Designing a minibinder against a Dabb family protein

The target is a Dabb family protein from Actinomycetes, possibly a single domain of it, with this sequence: MIAHLVAFTFKPEVTDEQISGLTAALTALGAELPSVKAYLAGPNLHLRPQGADYGVLAVVEDQAGLDAYLDSPQHKQAFTDYLGPMTQSRSAVQIPFSADVFAALTG

The starting design is an 88-residue minibinder: SELEIAEKIRDKTWKAFAKKYKKMAKKFEKIVEEAEEAGASEELVEKLKKKASKILNKFFDYMMEVHDFFIEVIQELEEEEEEEEENQ

The predicted pose of the binder on its target:
């Protein structure tokens, strides 16, 4: 399995309404898309003074699952309406993740 | 400043591409609706949807390349401004 992690830094003018709209859109697509096995999206708690503004975790089976998520109409819509206008910068990483570990965490 | 100019151009560019993408998507939706109203078979409707999706995907990939281009340019300009402040 693959953990696809993205950290976003937003433009200074980004509002709480935009963040709430983004979170609702991403949460909905995470629940709807069969390629997404687990999903988390939300603003950084800022428990440390540095770091990004917002994080997304998408757990997928393999590269085909990642592509299905990224190419989905729902993901494109969320990016077009929210992430595109909001994002100052972003950083992404894909980490290998065992199915046994995933089953233990979600059980 | 040059950073402020670049940020304004980035935002204007994304807005224009996002508007074009949404307009294209709506046009394809209308094409499919008109085909259905004209009595098109399920096979033809599916073919139209599939070809429309392929065109939209290619355009969206282009939008993402432009988005990443501006992120890189903005980061470089931010670094240049920091260097100028340190040298003054």
């Amino acid at each position: 399995m693959i953990a696809h992690l993205v950290a976003f830094t937003f433009k200074p003018e980004v509002t709480d309404e935009q963040i709430s709209g983004l979170t609702a859109a991403l949460t909905a697509l995470g629940a709807e898309l069969p390629s997404v096995k687990a999903y988390l999206a939300g603003p950084n708690l800022h428990l440390r003074p540095q770091g990004a503004d917002y994080g997304v975790l998408a757990v997928v089976e393999d590269q085909a699952g990642l592509d299905a998520y990224l190419d989905s109409p729902q993901h494109k819509q969320a990016f077009t309406d929210y992430l595109g206008p909001m994002t100052q910068s972003r950083s992404a990483v894909q980490i290998p993740f065992s199915a046994d570990v995933f089953a233990a965490l979600t059980g | 400043s040059e950073l402020e100019i670049a940020e304004k151009i980035r935002d204007k560019t994304w807005k224009a591409f996002a508007k074009k993408y949404k307009k294209m998507a709506k046009k394809f939706e209308k094409i499919v609706e008109e085909a259905e109203e004209a009595g098109a078979s399920e096979e033809l409707v599916e073919k139209l949807k599939k070809k429309a999706s392929k065109i939209l995907n290619k355009f969206f990939d282009y939008m993402m390349e432009v988005h990443d281009f501006f992120i890189e340019v903005i980061q470089e300009l931010e670094e240049e401004e920091e260097e100028e402040e340190e040298n003054q």

The site on the target spans helix residues D71, K76, F79, T80, D81, L83, G84 and P85, strand residues Q88, S89 and R90, and loop residues K11, E13 and T87. The binder faces it with two helices. All structures and outcomes here come from computed predictions, not from measurements of affinity.

Each candidate is made from the running best, initially the starting design. Below, residues belong to the binder unless marked as the target's.

1. Problem: D68, on helix 2, forms a salt bridge with target R90. What does D68→I do? Solution: Predicted binding is greatly reduced, and the replacement is dropped. No reliable pose emerges, plausibly because isoleucine offers the arginine no charged partner.

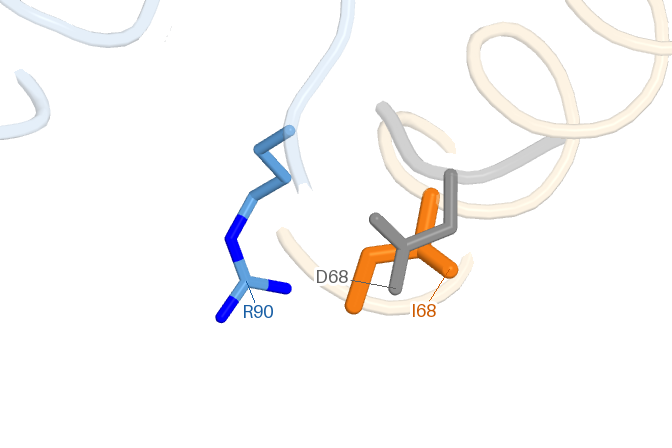
D68→I beside target R90, with the old side chain gray, the new one orange and the target's residues blue. The close-ups each come from a single predicted structure, whose polar contacts are dashed; the text goes by what most predictions agree on, which may be fewer bonds.

2. Problem: D11, on helix 1, pairs with target K11 near the like-charged target E13, while E78, on helix 2, hydrogen-bonds to target Q88. How do D11→P and E78→V fare together? Solution: The candidate underperforms badly in silico and cannot be placed with confidence. Proline removes the charge and probably disturbs the helix, though its effect is not isolated.

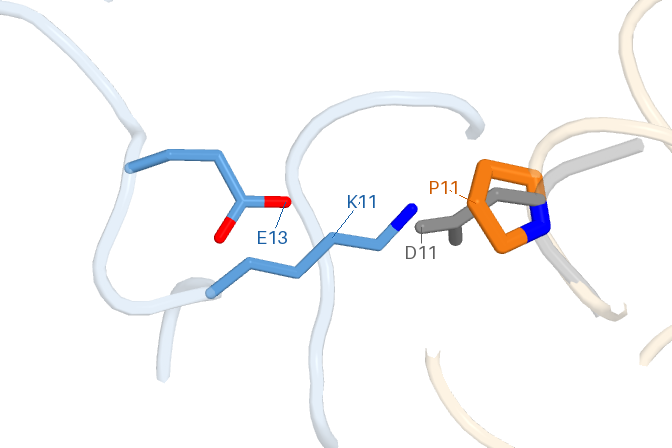
D11→P, overlaid on the earlier design's pose, with target K11 and E13.

3. Problem: K22, on helix 1, makes a salt bridge with target D81, and I71, on helix 2, rests against target S89. What follows from K22→A with I71→V? Solution: Predicted binding falls steeply. The docking is uncertain, and the lost charge, the smaller packing group or both could be responsible.

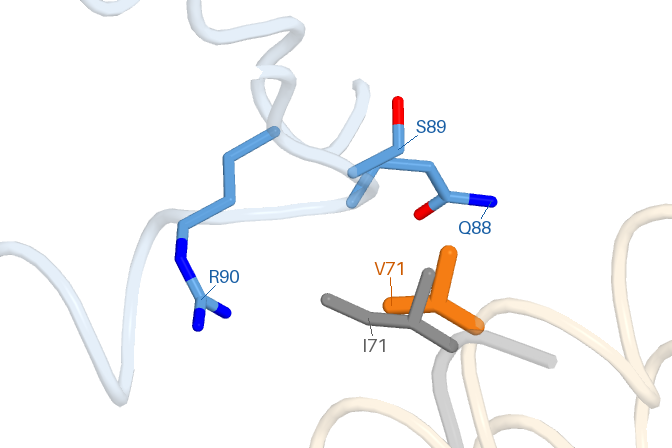
I71→V with target Q88, S89 and R90.

4. Problem: On helix 2, M64 lies against target F79 and D68 pairs with target R90. What happens with M64→S and D68→L? Solution: This candidate underperforms by a wide margin in silico. It has no dependable pose, perhaps because it gives up nonpolar cover for the aromatic ring along with a salt bridge.

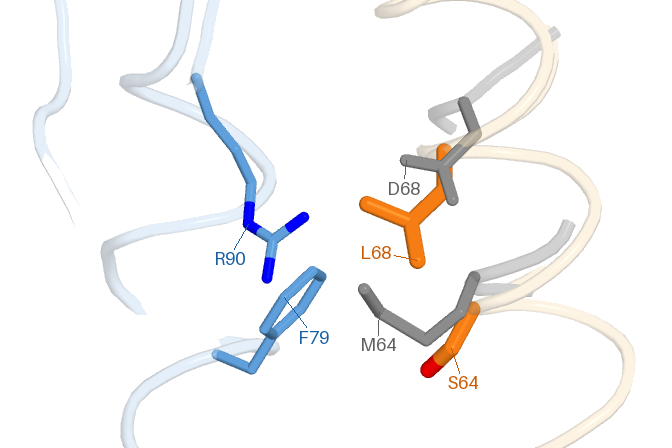
D68→L and M64→S with target F79 and R90.

5. Problem: R10, on helix 1, hydrogen-bonds to target Q88 and leans on target K11 despite their like charges. K22 pairs with target D81. What about R10→K with K22→F? Solution: Predicted binding is sharply reduced, leaving the arrangement unclear. Lysine may not reproduce arginine's hydrogen bonding, and phenylalanine cannot form a salt bridge, so either could matter.

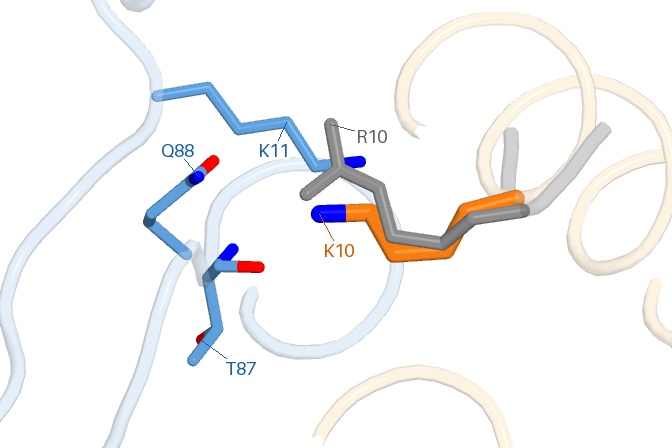
R10→K, overlaid on the earlier design's pose, with target K11, T87 and Q88.

6. Problem: E78 hydrogen-bonds to target Q88. What does E78→I do alone? Solution: Predicted binding is essentially unchanged, so the starting design stays. I78 only grazes target Q88, E7 loses its hydrogen bond to that residue, and Y21 gains packing against target K76. The two lost bonds appear dispensable here.

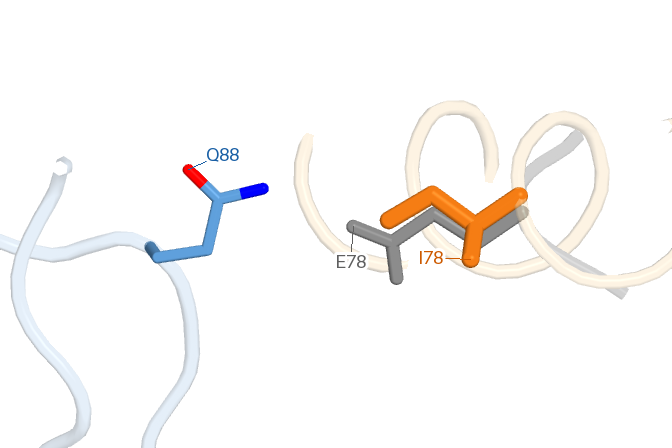
E78→I beside target Q88.

7. Problem: H67, on helix 2, nestles against target F79 and T87. How does H67→R fare? Solution: It heavily underperforms in silico. No convincing complex results, which suggests that a compact ring fits here better than a long cation, especially with target R90 nearby.

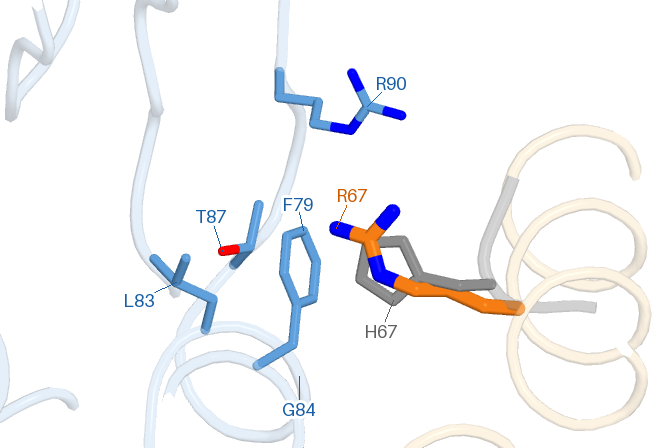
H67→R among target F79, L83, G84, T87 and R90.

8. Problem: E78→R reverses the charge of a hydrogen-bond partner of target Q88. What is the effect? Solution: The candidate roughly ties in silico and is not kept. R78 hydrogen-bonds to target Q88 and packs against it, E7 loses its bond there, and D61 is no longer close to the like-charged target D71. Glutamine both donates and accepts hydrogen bonds, which may explain why either charge is tolerated.

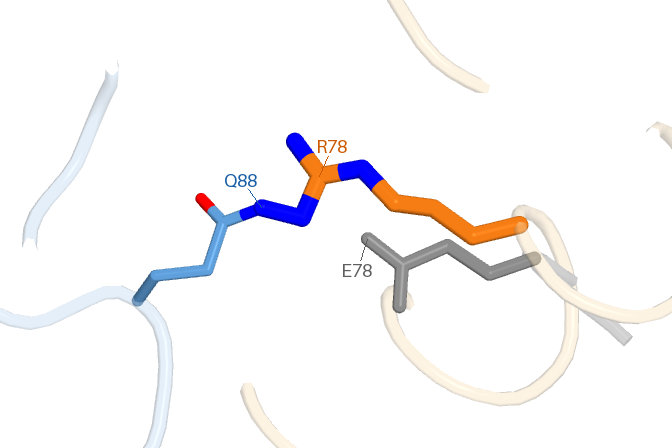
E78→R beside target Q88.

9. Problem: K22 forms a salt bridge with target D81. What comes of K22→R? Solution: Predicted binding is improved, and this becomes the running best. R22 keeps the bridge, Y21 settles against target T80, and D61 is no longer near target D71, although E7 loses its bond to target Q88. Arginine's broad guanidinium group may meet the carboxylate with better geometry.

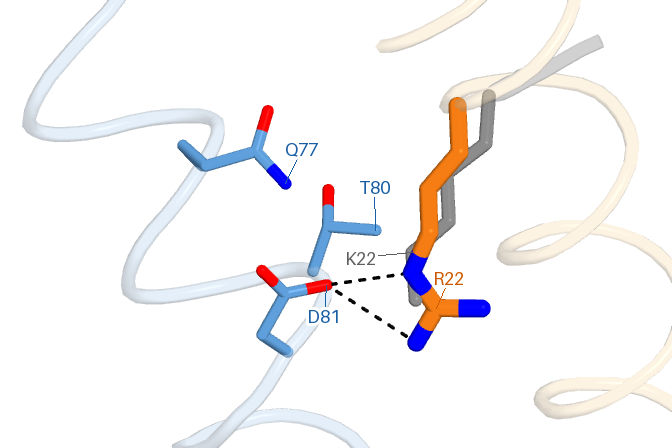
K22→R with target Q77, T80 and D81.

10. Problem: Neither A25, on helix 1, nor E85, on helix 2, touches the target consistently. What do A25→M and E85→K do? Solution: Predicted binding stays about level, and neither is kept. The new side chains also lack lasting contacts, probably lying too far from the site.

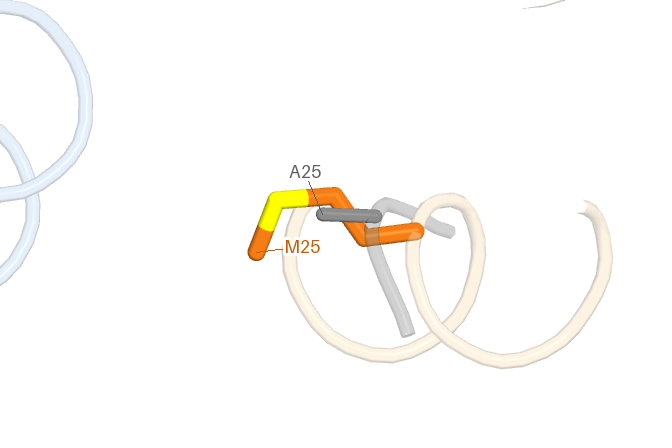
A25→M, with no target residue near enough to draw.

11. Problem: A25 has no regular partner on the target. How does A25→M behave by itself? Solution: It about matches the running best in silico and is set aside. Methionine again finds no partner, so the previous pair is unlikely to conceal opposing effects.

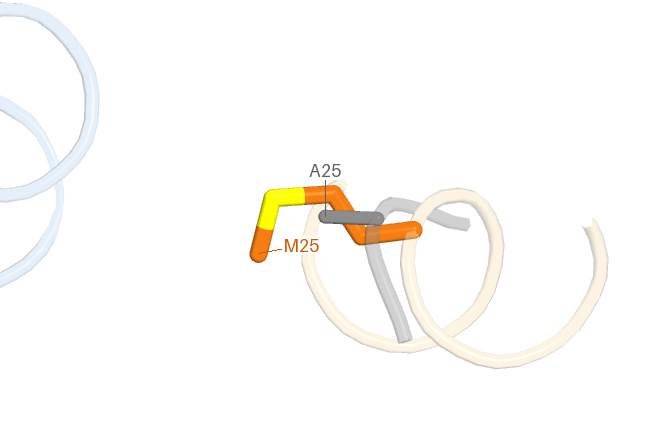
A25→M alone, with no target residue within drawing range.

12. Problem: K12, on helix 1, makes no sustained target contact. What does K12→E bring? Solution: Predicted binding is greatly reduced, with no trustworthy pose. The contacts do not explain this result.

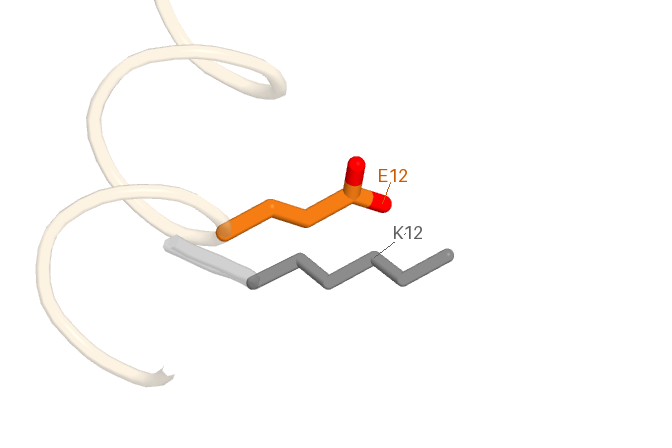
K12→E, with no target residue close enough to show.

13. Problem: A18, on helix 1, just brushes target T80. What happens with A18→L? Solution: The candidate strongly underperforms in silico. Its placement is unresolved, and a likely reason is that leucine needs more room than this gap allows.

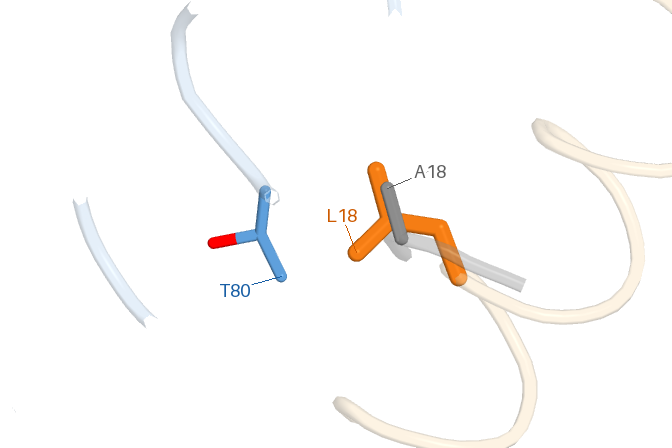
A18→L beside target T80.

14. Problem: On helix 2, S53 lightly touches target K76, and I74 lightly touches target Q88. How do S53→Q and I74→V fare? Solution: Predicted binding is reduced, and both are discarded. Q53 skims target D71 and K76, V74 still skims target Q88, and H67 loses its packing on target T87. That loss may be the cost, but it cannot be assigned to either replacement.

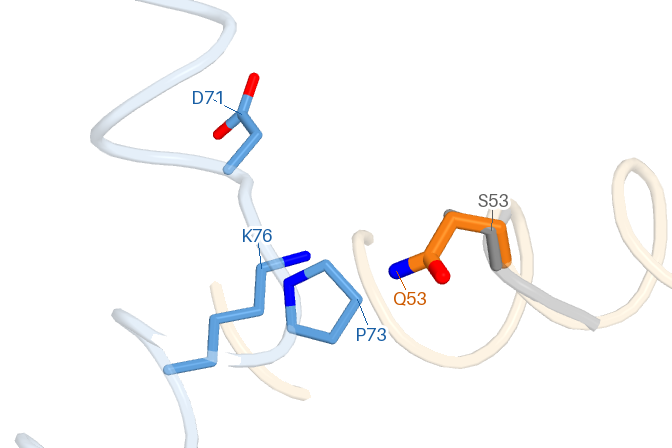
S53→Q with target D71, P73 and K76.

15. Problem: I5, on helix 1, has no persistent target contact, and L56, on helix 2, grazes target K76. What results from I5→K with L56→D? Solution: The candidate far outperforms the running best in silico and takes its place. D56 forms a salt bridge with target K76, N57 gains packing against target D71, and K5 has no steady partner. The new charge pair is the likeliest explanation, though neither replacement is tested alone.

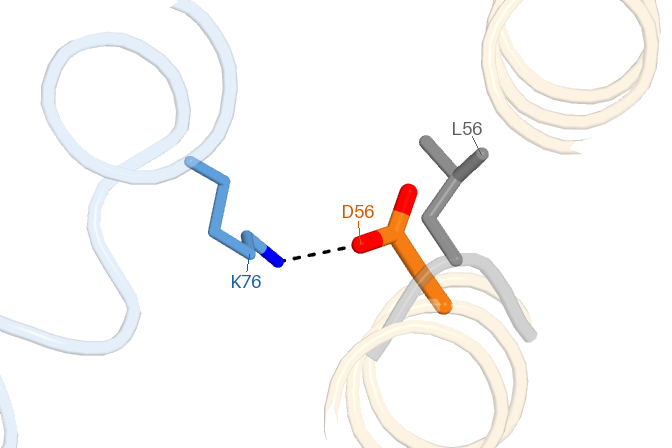
L56→D beside target K76.

16. Problem: Y21, on helix 1, lies against target T80. What does Y21→I do? Solution: Predicted binding is reduced, so tyrosine stays. I21 scarcely reaches target T80, and N57 loses its packing against target D71. The shorter, branched side chain seems a poor substitute for the broad ring.

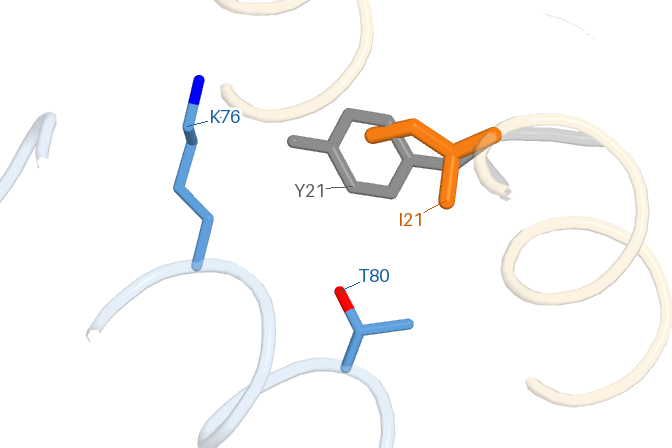
Y21→I with target K76 and T80.

17. Problem: D68 still pairs with target R90. How does D68→V fare? Solution: It underperforms in silico and is not kept. V68 makes no lasting contact and H67 loses a hydrogen bond to target R90, although E7 regains its bond to target Q88. As before, the arginine appears to favor an acidic partner.

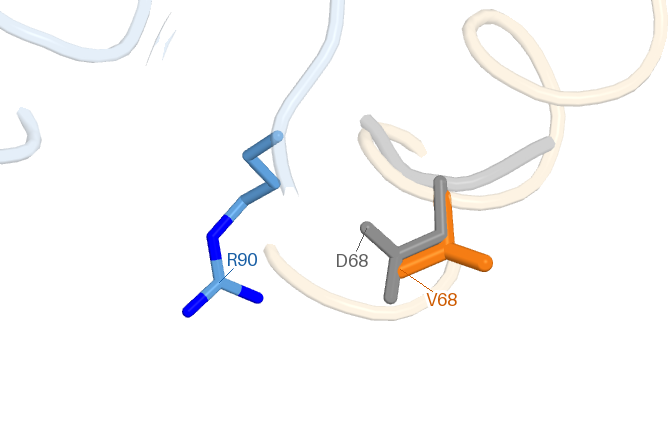
D68→V beside target R90.

The overall best is candidate 15, which carries I5→K, K22→R and L56→D. Its interface is confidently modelled, and its predicted binding is greatly improved over the start. Its sequence is: SELEKAEKIRDKTWKAFAKKYRKMAKKFEKIVEEAEEAGASEELVEKLKKKASKIDNKFFDYMMEVHDFFIEVIQELEEEEEEEEENQ

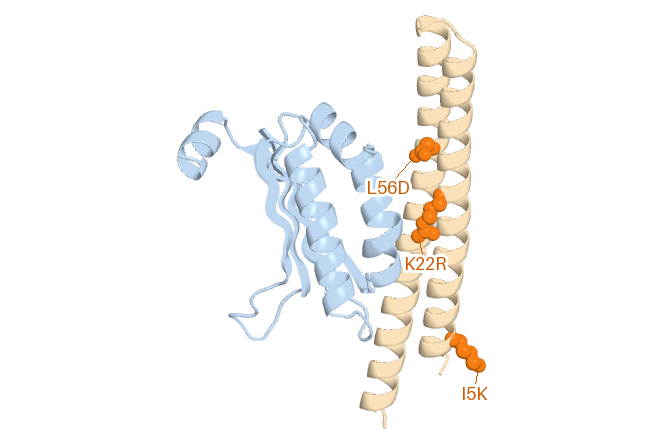
The whole final complex, with the target pale blue, the binder pale orange and the side chains changed from the start as orange spheres.

What does this target want from a binder? The predictions favor a packed center bordered by complementary charges. W14, F60, M64 and H67 gather around target F79, with W14 also covering target T80, G84 and P85, while Y21 lays its ring against target T80. W14 and F60 are never replaced, so their importance is inferred from contacts alone.

Around that center, the predictions favor arginine at 22 for target D81, aspartate at 68 for target R90 and, probably, aspartate at 56 for target K76. The best design also keeps D11 paired with target K11, R10 bonded to target Q88 and I71 against target S89. Position 78 tolerates glutamate, arginine or isoleucine, and position 25 accepts methionine without gain.

The predictions argue against nonpolar side chains at 68, arginine at 67, leucine's bulk at 18, isoleucine at 21 and probably proline within helix 1. They also disfavor glutamate at 12, a reminder that a position without steady target contacts is not always free to change.